An exposed tryptophan, a scatter of small hydrophobic side chains and loop backbone open to hydrogen bonding made up much of this site on a thioredoxin domain-containing protein from ticks (Ixodoidea). A binder had to cover the nonpolar surface while accommodating the polar backbone and acidic residues beside it.

Target sequence: MALSQSALQLCRPFRSTFYRCIYSGKALRAQYAIQDKEDFKSKVLNSKKPVVVNFRASWCGPCKMLTPRLESAVDARGEKLDLAKVDIDQQADLALEYEVEAVPAVIMFKDGQVVDRFLGLKDQDQINSFLDKAVGSS

Starting 80-residue minibinder: DDELRRLFRYFYRRYPKVTLAFMRRLYENDDEDPDAIVEEFYEEYADEVEPEEREAFKLMLRYAAEKREEFKENGGMVRL

Predicted complex (target, then binder):
Amino acid sequence: MALSQSALQLCRPFRSTFYRCIYSGKALRAQYAIQDKEDFKSKVLNSKKPVVVNFRASWCGPCKMLTPRLESAVDARGEKLDLAKVDIDQQADLALEYEVEAVPAVIMFKDGQVVDRFLGLKDQDQINSFLDKAVGSS
Amino acid sequence: DDELRRLFRYFYRRYPKVTLAFMRRLYENDDEDPDAIVEEFYEEYADEVEPEEREAFKLMLRYAAEKREEFKENGGMVRL
């Protein structure tokens, strides 16, 4: 009955997203959906890597067009940065805190600080230029 | 940049969850009469807003519904 609770408890806070990213090998730059403010703090503000944050909504047409472009650009840069997704319907307080006044909004964080942002749909070259400013040339 | 846009931003900052829920309802029901969307949403959500702000809230809902096409035409973004 009493399983080793240290392994289960150690995994629970991170299991849905972070654990899978680690154990799927190097497959991925740890793309994840932010669950709440504590999750945002631990995965974005406390990250040792740059984290690009995509504020979006399911009802936002341009958001649906931007997402695959942004995912592709982040994938192309390997382990240099993470991508965090914030659904503004679920995380309205975060959207307000970071003054998100349009969607999609993409904000780059480094060392817990906003270092750059853009609004609206961008093409692949614009996205690449944005990411390269934060992590260097691809 | 007008009085009604400032009213929308007031409610977005004051009641972000309710305001975003309306934006969702508005965009997910693009084929419905916007006046009907406003009335139904107001009946459902007015209790989330302080009583003294409810008339202004309904005005904001009507503004957002009337400007739905302008939001769609805003250059690859939905403004809040």

Every structure and every effect on binding described here was computed, not measured.

In the starting design, the binder's first helix set Tyr12 and Arg13 against target Leu96, with Arg9 and Arg13 forming salt bridges to target Glu101. Its second helix covered target Trp59, Ile88 and Ala92. Its C-terminal loop paired backbone to backbone, joining Gly76, Val78 and Leu80 to target Leu121, Val103 and Glu101, respectively. Each mutant was made from, and compared with, the best design so far, called the working design.

With E28W/G76F introduced, the predicted affinity of the binder for the target fell sharply. Binder Glu28 had only grazed target Ser58 and Trp59, while Gly76 had hydrogen-bonded to target Leu121. The mutant could not be placed reliably, so its contacts were unknown. A phenyl ring may have been hard to fit where glycine had brought the backbones together, but the new tryptophan could also have been responsible.

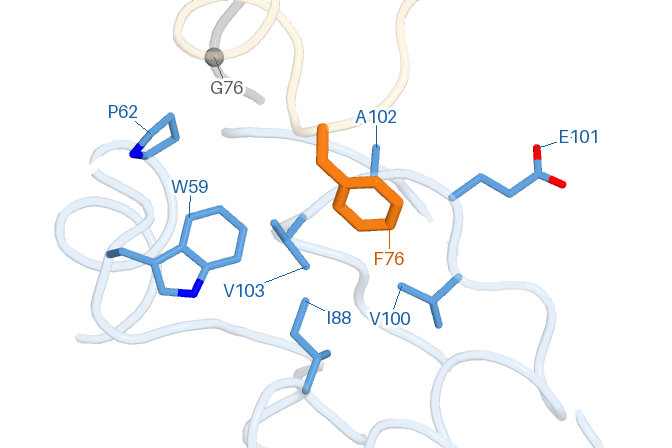
G76F laid onto the earlier pose near target Trp59, Pro62 and Val103, with the old side chain gray, the new one orange and target residues blue. Here and below, any dashes link polar atoms that lie close in one sampled model; some don't hold up in repeat predictions, and the text doesn't count them.

With Y12F/L20M/R24N, the binder was expected to bind far less tightly. Binder Tyr12 had hydrogen-bonded to the backbone of target Val100, Leu20 had rested on target Ile88 and Ala92, and Arg24 had lain against target Trp59. The substitutions removed a hydroxyl, reshaped a hydrophobic contact and shortened a long side chain all at once. No dependable complex emerged to show which mattered.

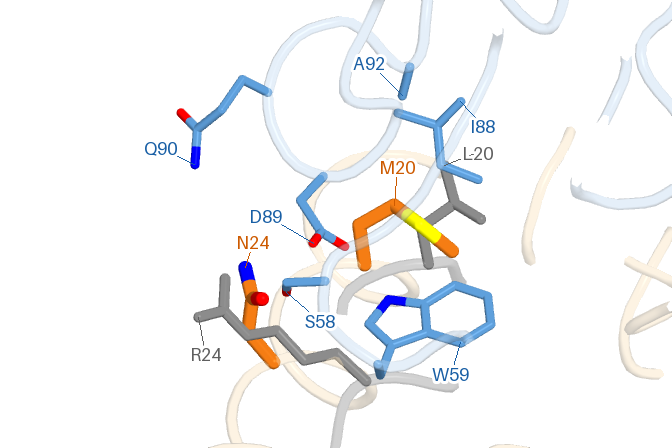
L20M and R24N beside target Ser58, Trp59, Ile88, Asp89 and Ala92.

With Y12L/K17G/Y27I, the modelled binder appeared to hold the target much less tightly. Binder Leu12 scarcely reached target Leu96, which the tyrosine had covered, although Ile27 still met target Trp59 and binder Pro16 gained contact with target Ala92. Position 17 remained marginal to the interface. Poorer cover of Leu96 and a helix loosened by glycine were both plausible causes.

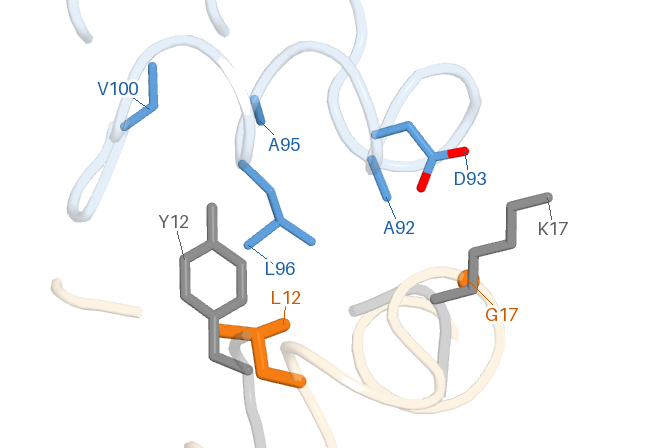
Y12L and K17G near target Ala92, Ala95, Leu96 and Val100.

R79K had essentially no effect on predicted binding. Arginine and lysine alike only brushed target Glu101 and Ala102, so exchanging one long cation for another probably changed little that the target could sense. The starting sequence remained the working design.

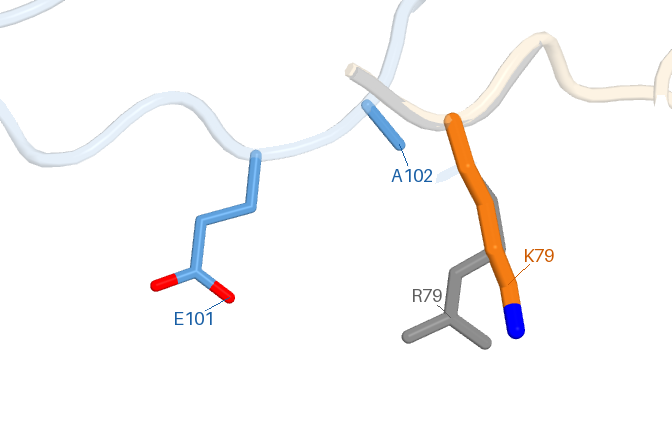
R79K beside target Glu101 and Ala102.

Against the working design, E28R/R79P was predicted to be stronger, and both substitutions were carried forward. Binder Arg28 had no persistent partner, Pro79 kept the same faint contact with target Glu101 and Ala102, and binder Arg9 lost its salt bridge to Glu101. The contacts did not explain the gain. Proline may have held the loop near its bound shape, but its effect was not isolated.

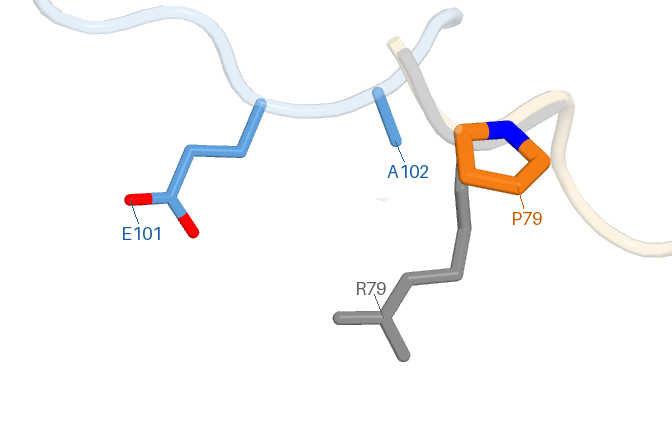
R79P next to target Glu101 and Ala102.

With F11N/G76L/P79L introduced, computed affinity dropped steeply. Binder Phe11 had made no lasting contact with the target, so any cost of asparagine there may have come through the binder's own fold. In the loop, leucines replaced both the newly adopted proline and the glycine bonded to target Leu121. The mutant had no trustworthy placement, and the cause stayed unresolved.

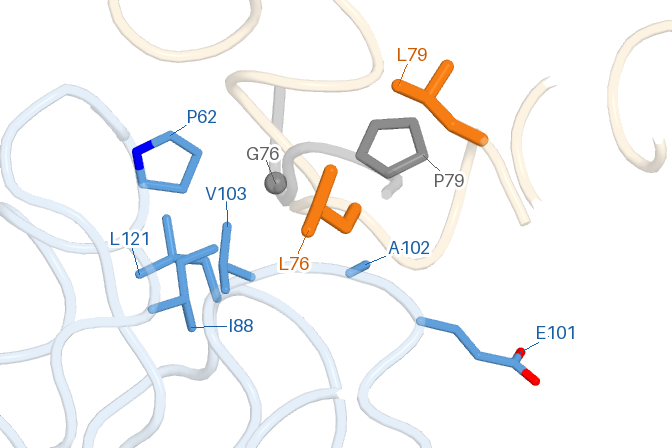
G76L and P79L laid onto the earlier pose, near target Pro62, Glu101, Val103 and Leu121.

With R13M/R28K, the binder was expected to bind about as tightly as before. Binder Met13 leaned on target Leu96 as arginine had, suggesting that this contact relied on the nonpolar length of the side chain more than its charge. Lys28 settled against target Trp59 with no net benefit to the mutant, and neither substitution was kept.

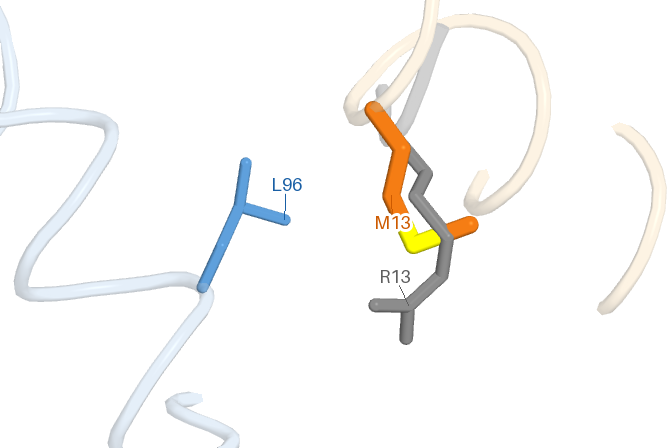
R13M beside target Leu96.

With V78M, the binder appeared in the prediction to bind far less tightly. Binder Met78 retained valine's contacts with target Trp59 and Cys60 and its backbone hydrogen bonding to Val103, and it reached target Pro62 as well. Nothing in those contacts accounted for the loss. A likely inference was that compact, beta-branched valine suited the extended backbone and the available space better than a long, flexible chain.

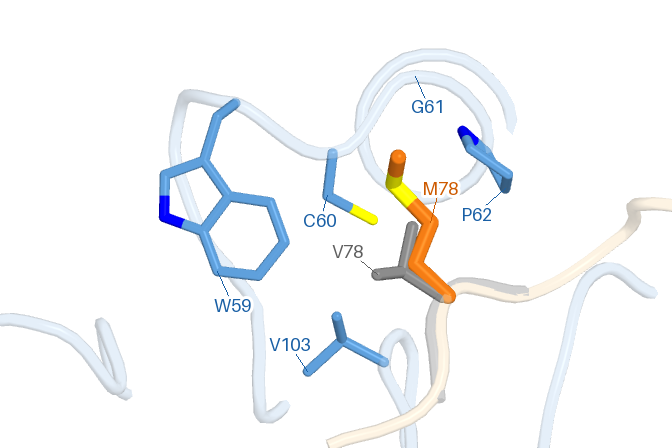
V78M among target Trp59, Cys60, Gly61, Pro62 and Val103.

L20V/G76V greatly weakened predicted binding. The binder shifted on the target: Val20 met target Trp59 instead of Ile88, and Val76 took up contacts with target Trp59, Pro62 and the backbone of Val103. Binder Met77 lost its hold on target Ala102, Leu119 and Gly120. The loop seemed to have slipped out of register, with the new valine claiming the place of Val78, although shortening Leu20 may have contributed.

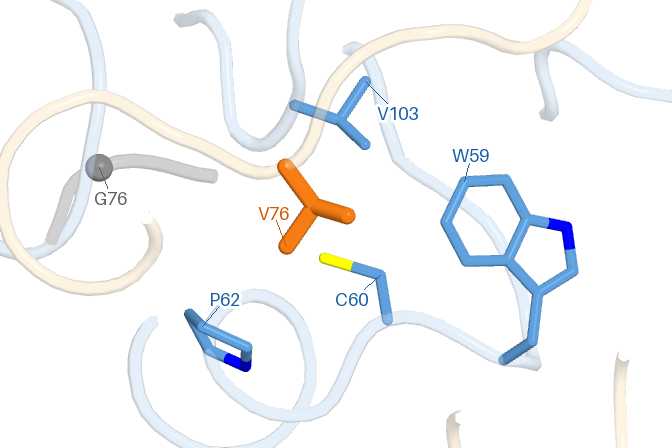
G76V near target Trp59, Cys60, Pro62 and Val103, with the old binder laid onto the new pose.

Compared with the working design, G75P gave stronger predicted binding and was kept. Like the glycine, binder Pro75 only skimmed target Pro62, but Phe71 in the binder's fourth helix now rested against that residue. Since proline restricts backbone rotation, it may have steadied the entry to the loop and helped bring the aromatic ring into contact.

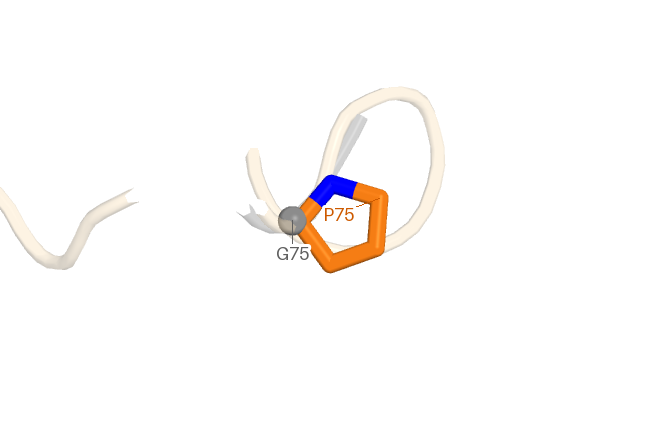
G75P, with no target residue close enough to be drawn.

With Y12F/E70R introduced, predicted affinity held steady, and the working design was unchanged. Binder Phe12 kept target Leu96 and added Ala92, Val78 reached target Pro62, and position 70 stayed out of the interface. Tyr12 had by then no hydrogen bond to the target, so its ring was probably the useful part. This also cast suspicion on the other substitutions in Y12F/L20M/R24N.

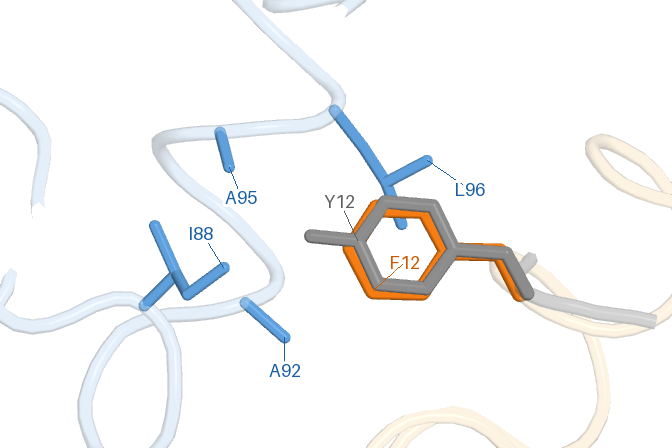
Y12F beside target Ile88, Ala92, Ala95 and Leu96.

With R28E/M77P/V78I, the binder was expected to bind more tightly, and all three substitutions entered the working design. Binder Ile78 preserved the contacts with target Trp59, Cys60 and Val103, adding bulk while remaining beta-branched. Pro77 stayed on target Leu119 and Gly120 but released Ala102, and binder Gly76 lost its bond to target Leu121.

The restored Glu28 lay against target Trp59 without the hydrogen bond that Arg28 had by then formed to target Ser58. Binder Arg24 now bonded to that serine, and Arg5 to the backbone of target Glu101. A stiffer loop, a snugger fit and rearranged polar contacts could each have helped.

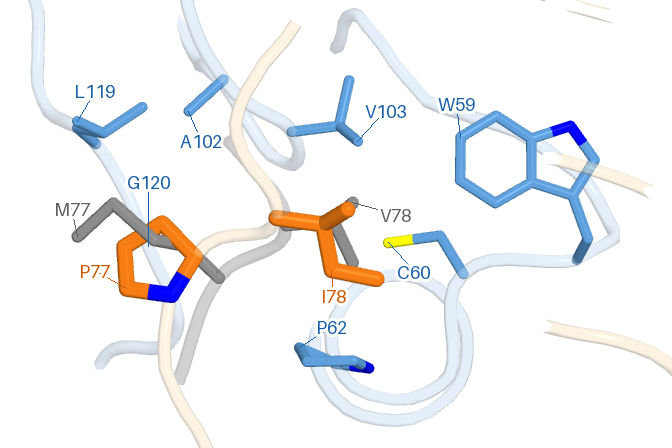
V78I and M77P among target Trp59, Cys60, Val103, Leu119 and Gly120.

With R5M/F71Y, the modelled binder appeared to bind less tightly. Binder Arg5 had offered target Glu101 both a salt bridge and a hydrogen bond to its backbone, whereas methionine found no stable contact. Tyr71 met target Pro62 much as phenylalanine had. Loss of the arginine was therefore the likelier cause, though the added hydroxyl was not tested alone.

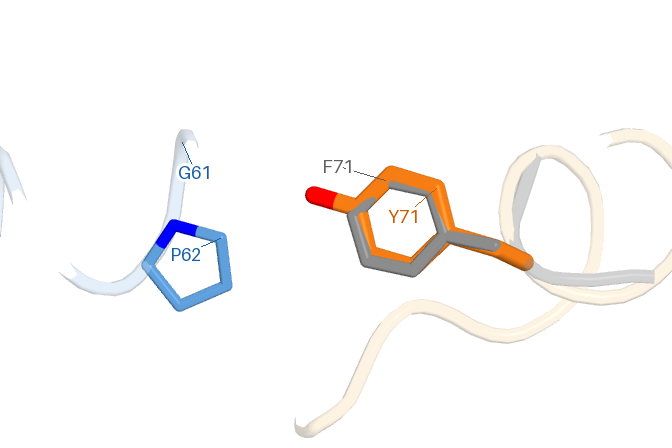
F71Y beside target Gly61 and Pro62.

R9V/R24M/I78Y was predicted to weaken binding severely, and no credible bound arrangement was found. Binder Arg9 had been peripheral, but Arg24 had engaged target Ser58, Trp59 and Asp89, and Ile78 had sat against target Trp59 and Cys60. Methionine could not reproduce arginine's polar bonds, and tyrosine was probably too large for a position where V78M had already fared badly.

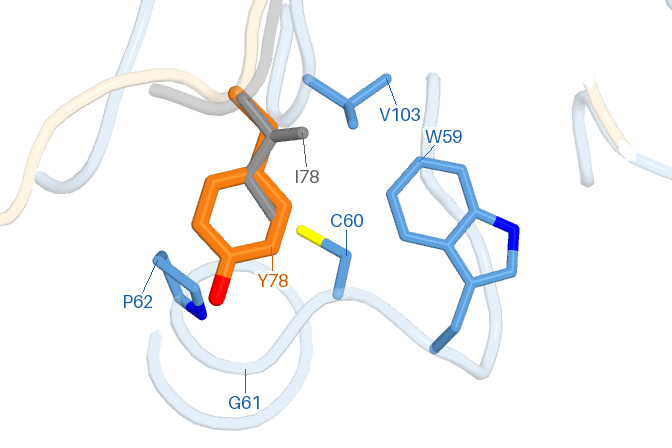
I78Y near target Trp59, Cys60, Pro62 and Val103.

Set against the working design, R24V was computed to be weaker. Binder Val24 still touched target Trp59, but the hydrogen bond to Ser58 and the salt bridge to Asp89 were gone. New contacts from binder Arg9, Tyr12 and Leu80 did not compensate. This single substitution suggested that arginine earned its place by combining a nonpolar stem along the indole with a charged tip for the polar residues beyond.

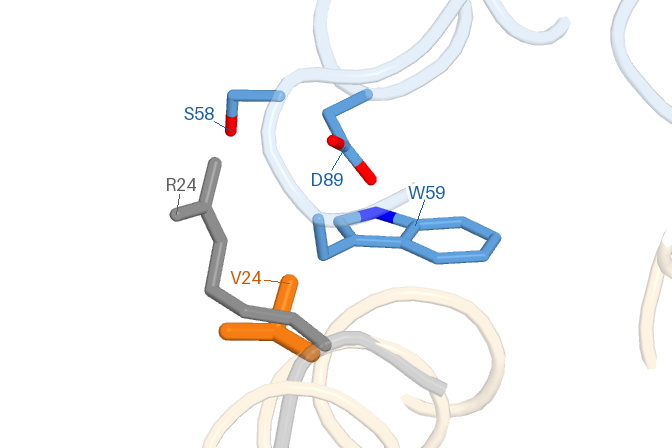
R24V beside target Ser58, Trp59 and Asp89.

With R24H/I78Y/L80V introduced, predicted affinity fell a long way. Binder Leu80 had nestled among target Ile88, Glu101, Ala102 and Val103, and valine offered less reach. The mutant also gave up Arg24 and again put tyrosine at position 78. Its position on the target was too uncertain to interpret, and any of these changes could have been costly.

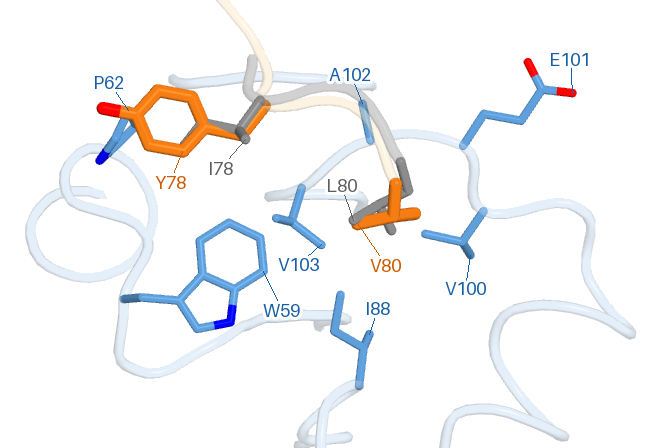
L80V and I78Y near target Trp59, Pro62, Ile88, Glu101 and Val103.

With L20R, the binder was expected to bind much less tightly. Binder Arg20 formed a salt bridge with target Asp89 and touched Ala92, but abandoned Ile88, where leucine had rested. The new ion pair apparently could not repay the loss of hydrophobic cover, perhaps because Asp89 already had a partner in binder Arg24.

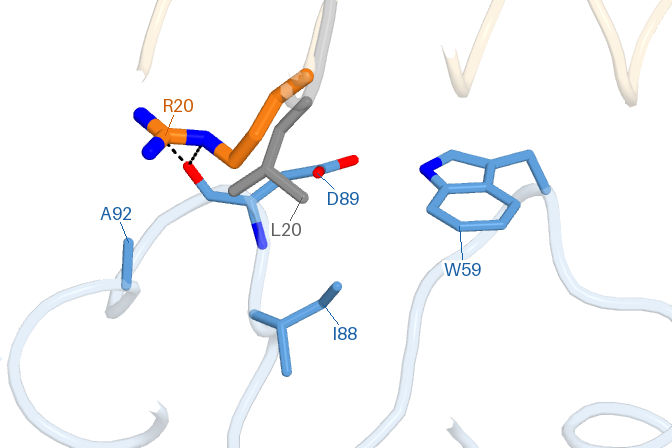
L20R among target Trp59, Ile88, Asp89 and Ala92.

R9V/L80I sharply weakened computed binding. Binder Ile80 kept only a glancing contact with target Ala102, losing leucine's hydrophobic seat and its backbone pairing with target Glu101. Binder Arg5 also lost its bond to that backbone, and Arg24 its salt bridge to target Asp89. Val9 made no lasting contact, but Arg9 had made little, so the altered branching at position 80 was the more probable, though unproven, cause.

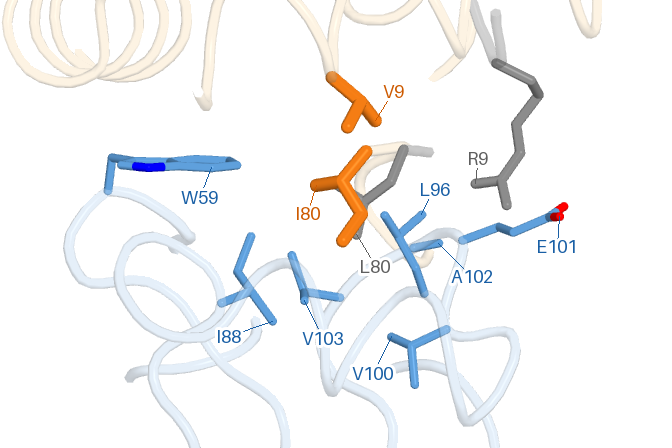
L80I and R9V near target Ile88, Leu96, Glu101, Ala102 and Val103.

The best design overall came from the R28E/M77P/V78I mutant and was predicted to bind far better than the start, with a confidently modelled interface. Because position 28 had returned to glutamate, its net substitutions were G75P/M77P/V78I/R79P, all in the C-terminal loop.

Final sequence: DDELRRLFRYFYRRYPKVTLAFMRRLYENDDEDPDAIVEEFYEEYADEVEPEEREAFKLMLRYAAEKREEFKENPGPIPL

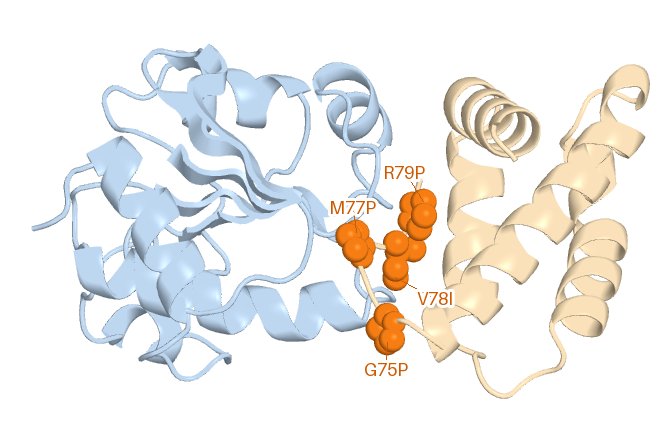
The whole final complex, with the target pale blue, the binder pale orange and side chains that differ from the start as orange spheres.

The predictions favored a proline-rich binder loop whose backbone paired with target Glu101 and Val103. They preferred isoleucine or valine at position 78 against target Trp59 and Cys60, and leucine at 80 reaching target Ile88. Prolines at 75, 77 and 79 each accompanied a gain, though only Pro75 was tested alone.

On the binder's helices, they favored leucine at 20 for target Ile88, arginine at 24 for target Ser58 and Asp89, and probably arginine at 5 for target Glu101 and an aromatic ring at 12 for target Leu96. Binder Met23, Tyr27 and Glu28 completed the cover of target Trp59, and Phe71 covered target Pro62. Binder positions 13, 28 and 70 seemed tolerant of the substitutions tried.

The predictions argued against long or aromatic side chains at binder position 78, arginine at 20 and removal of Arg24. On evidence from combined substitutions only, they also argued against enlarging Gly76 or putting a beta-branched residue at 80.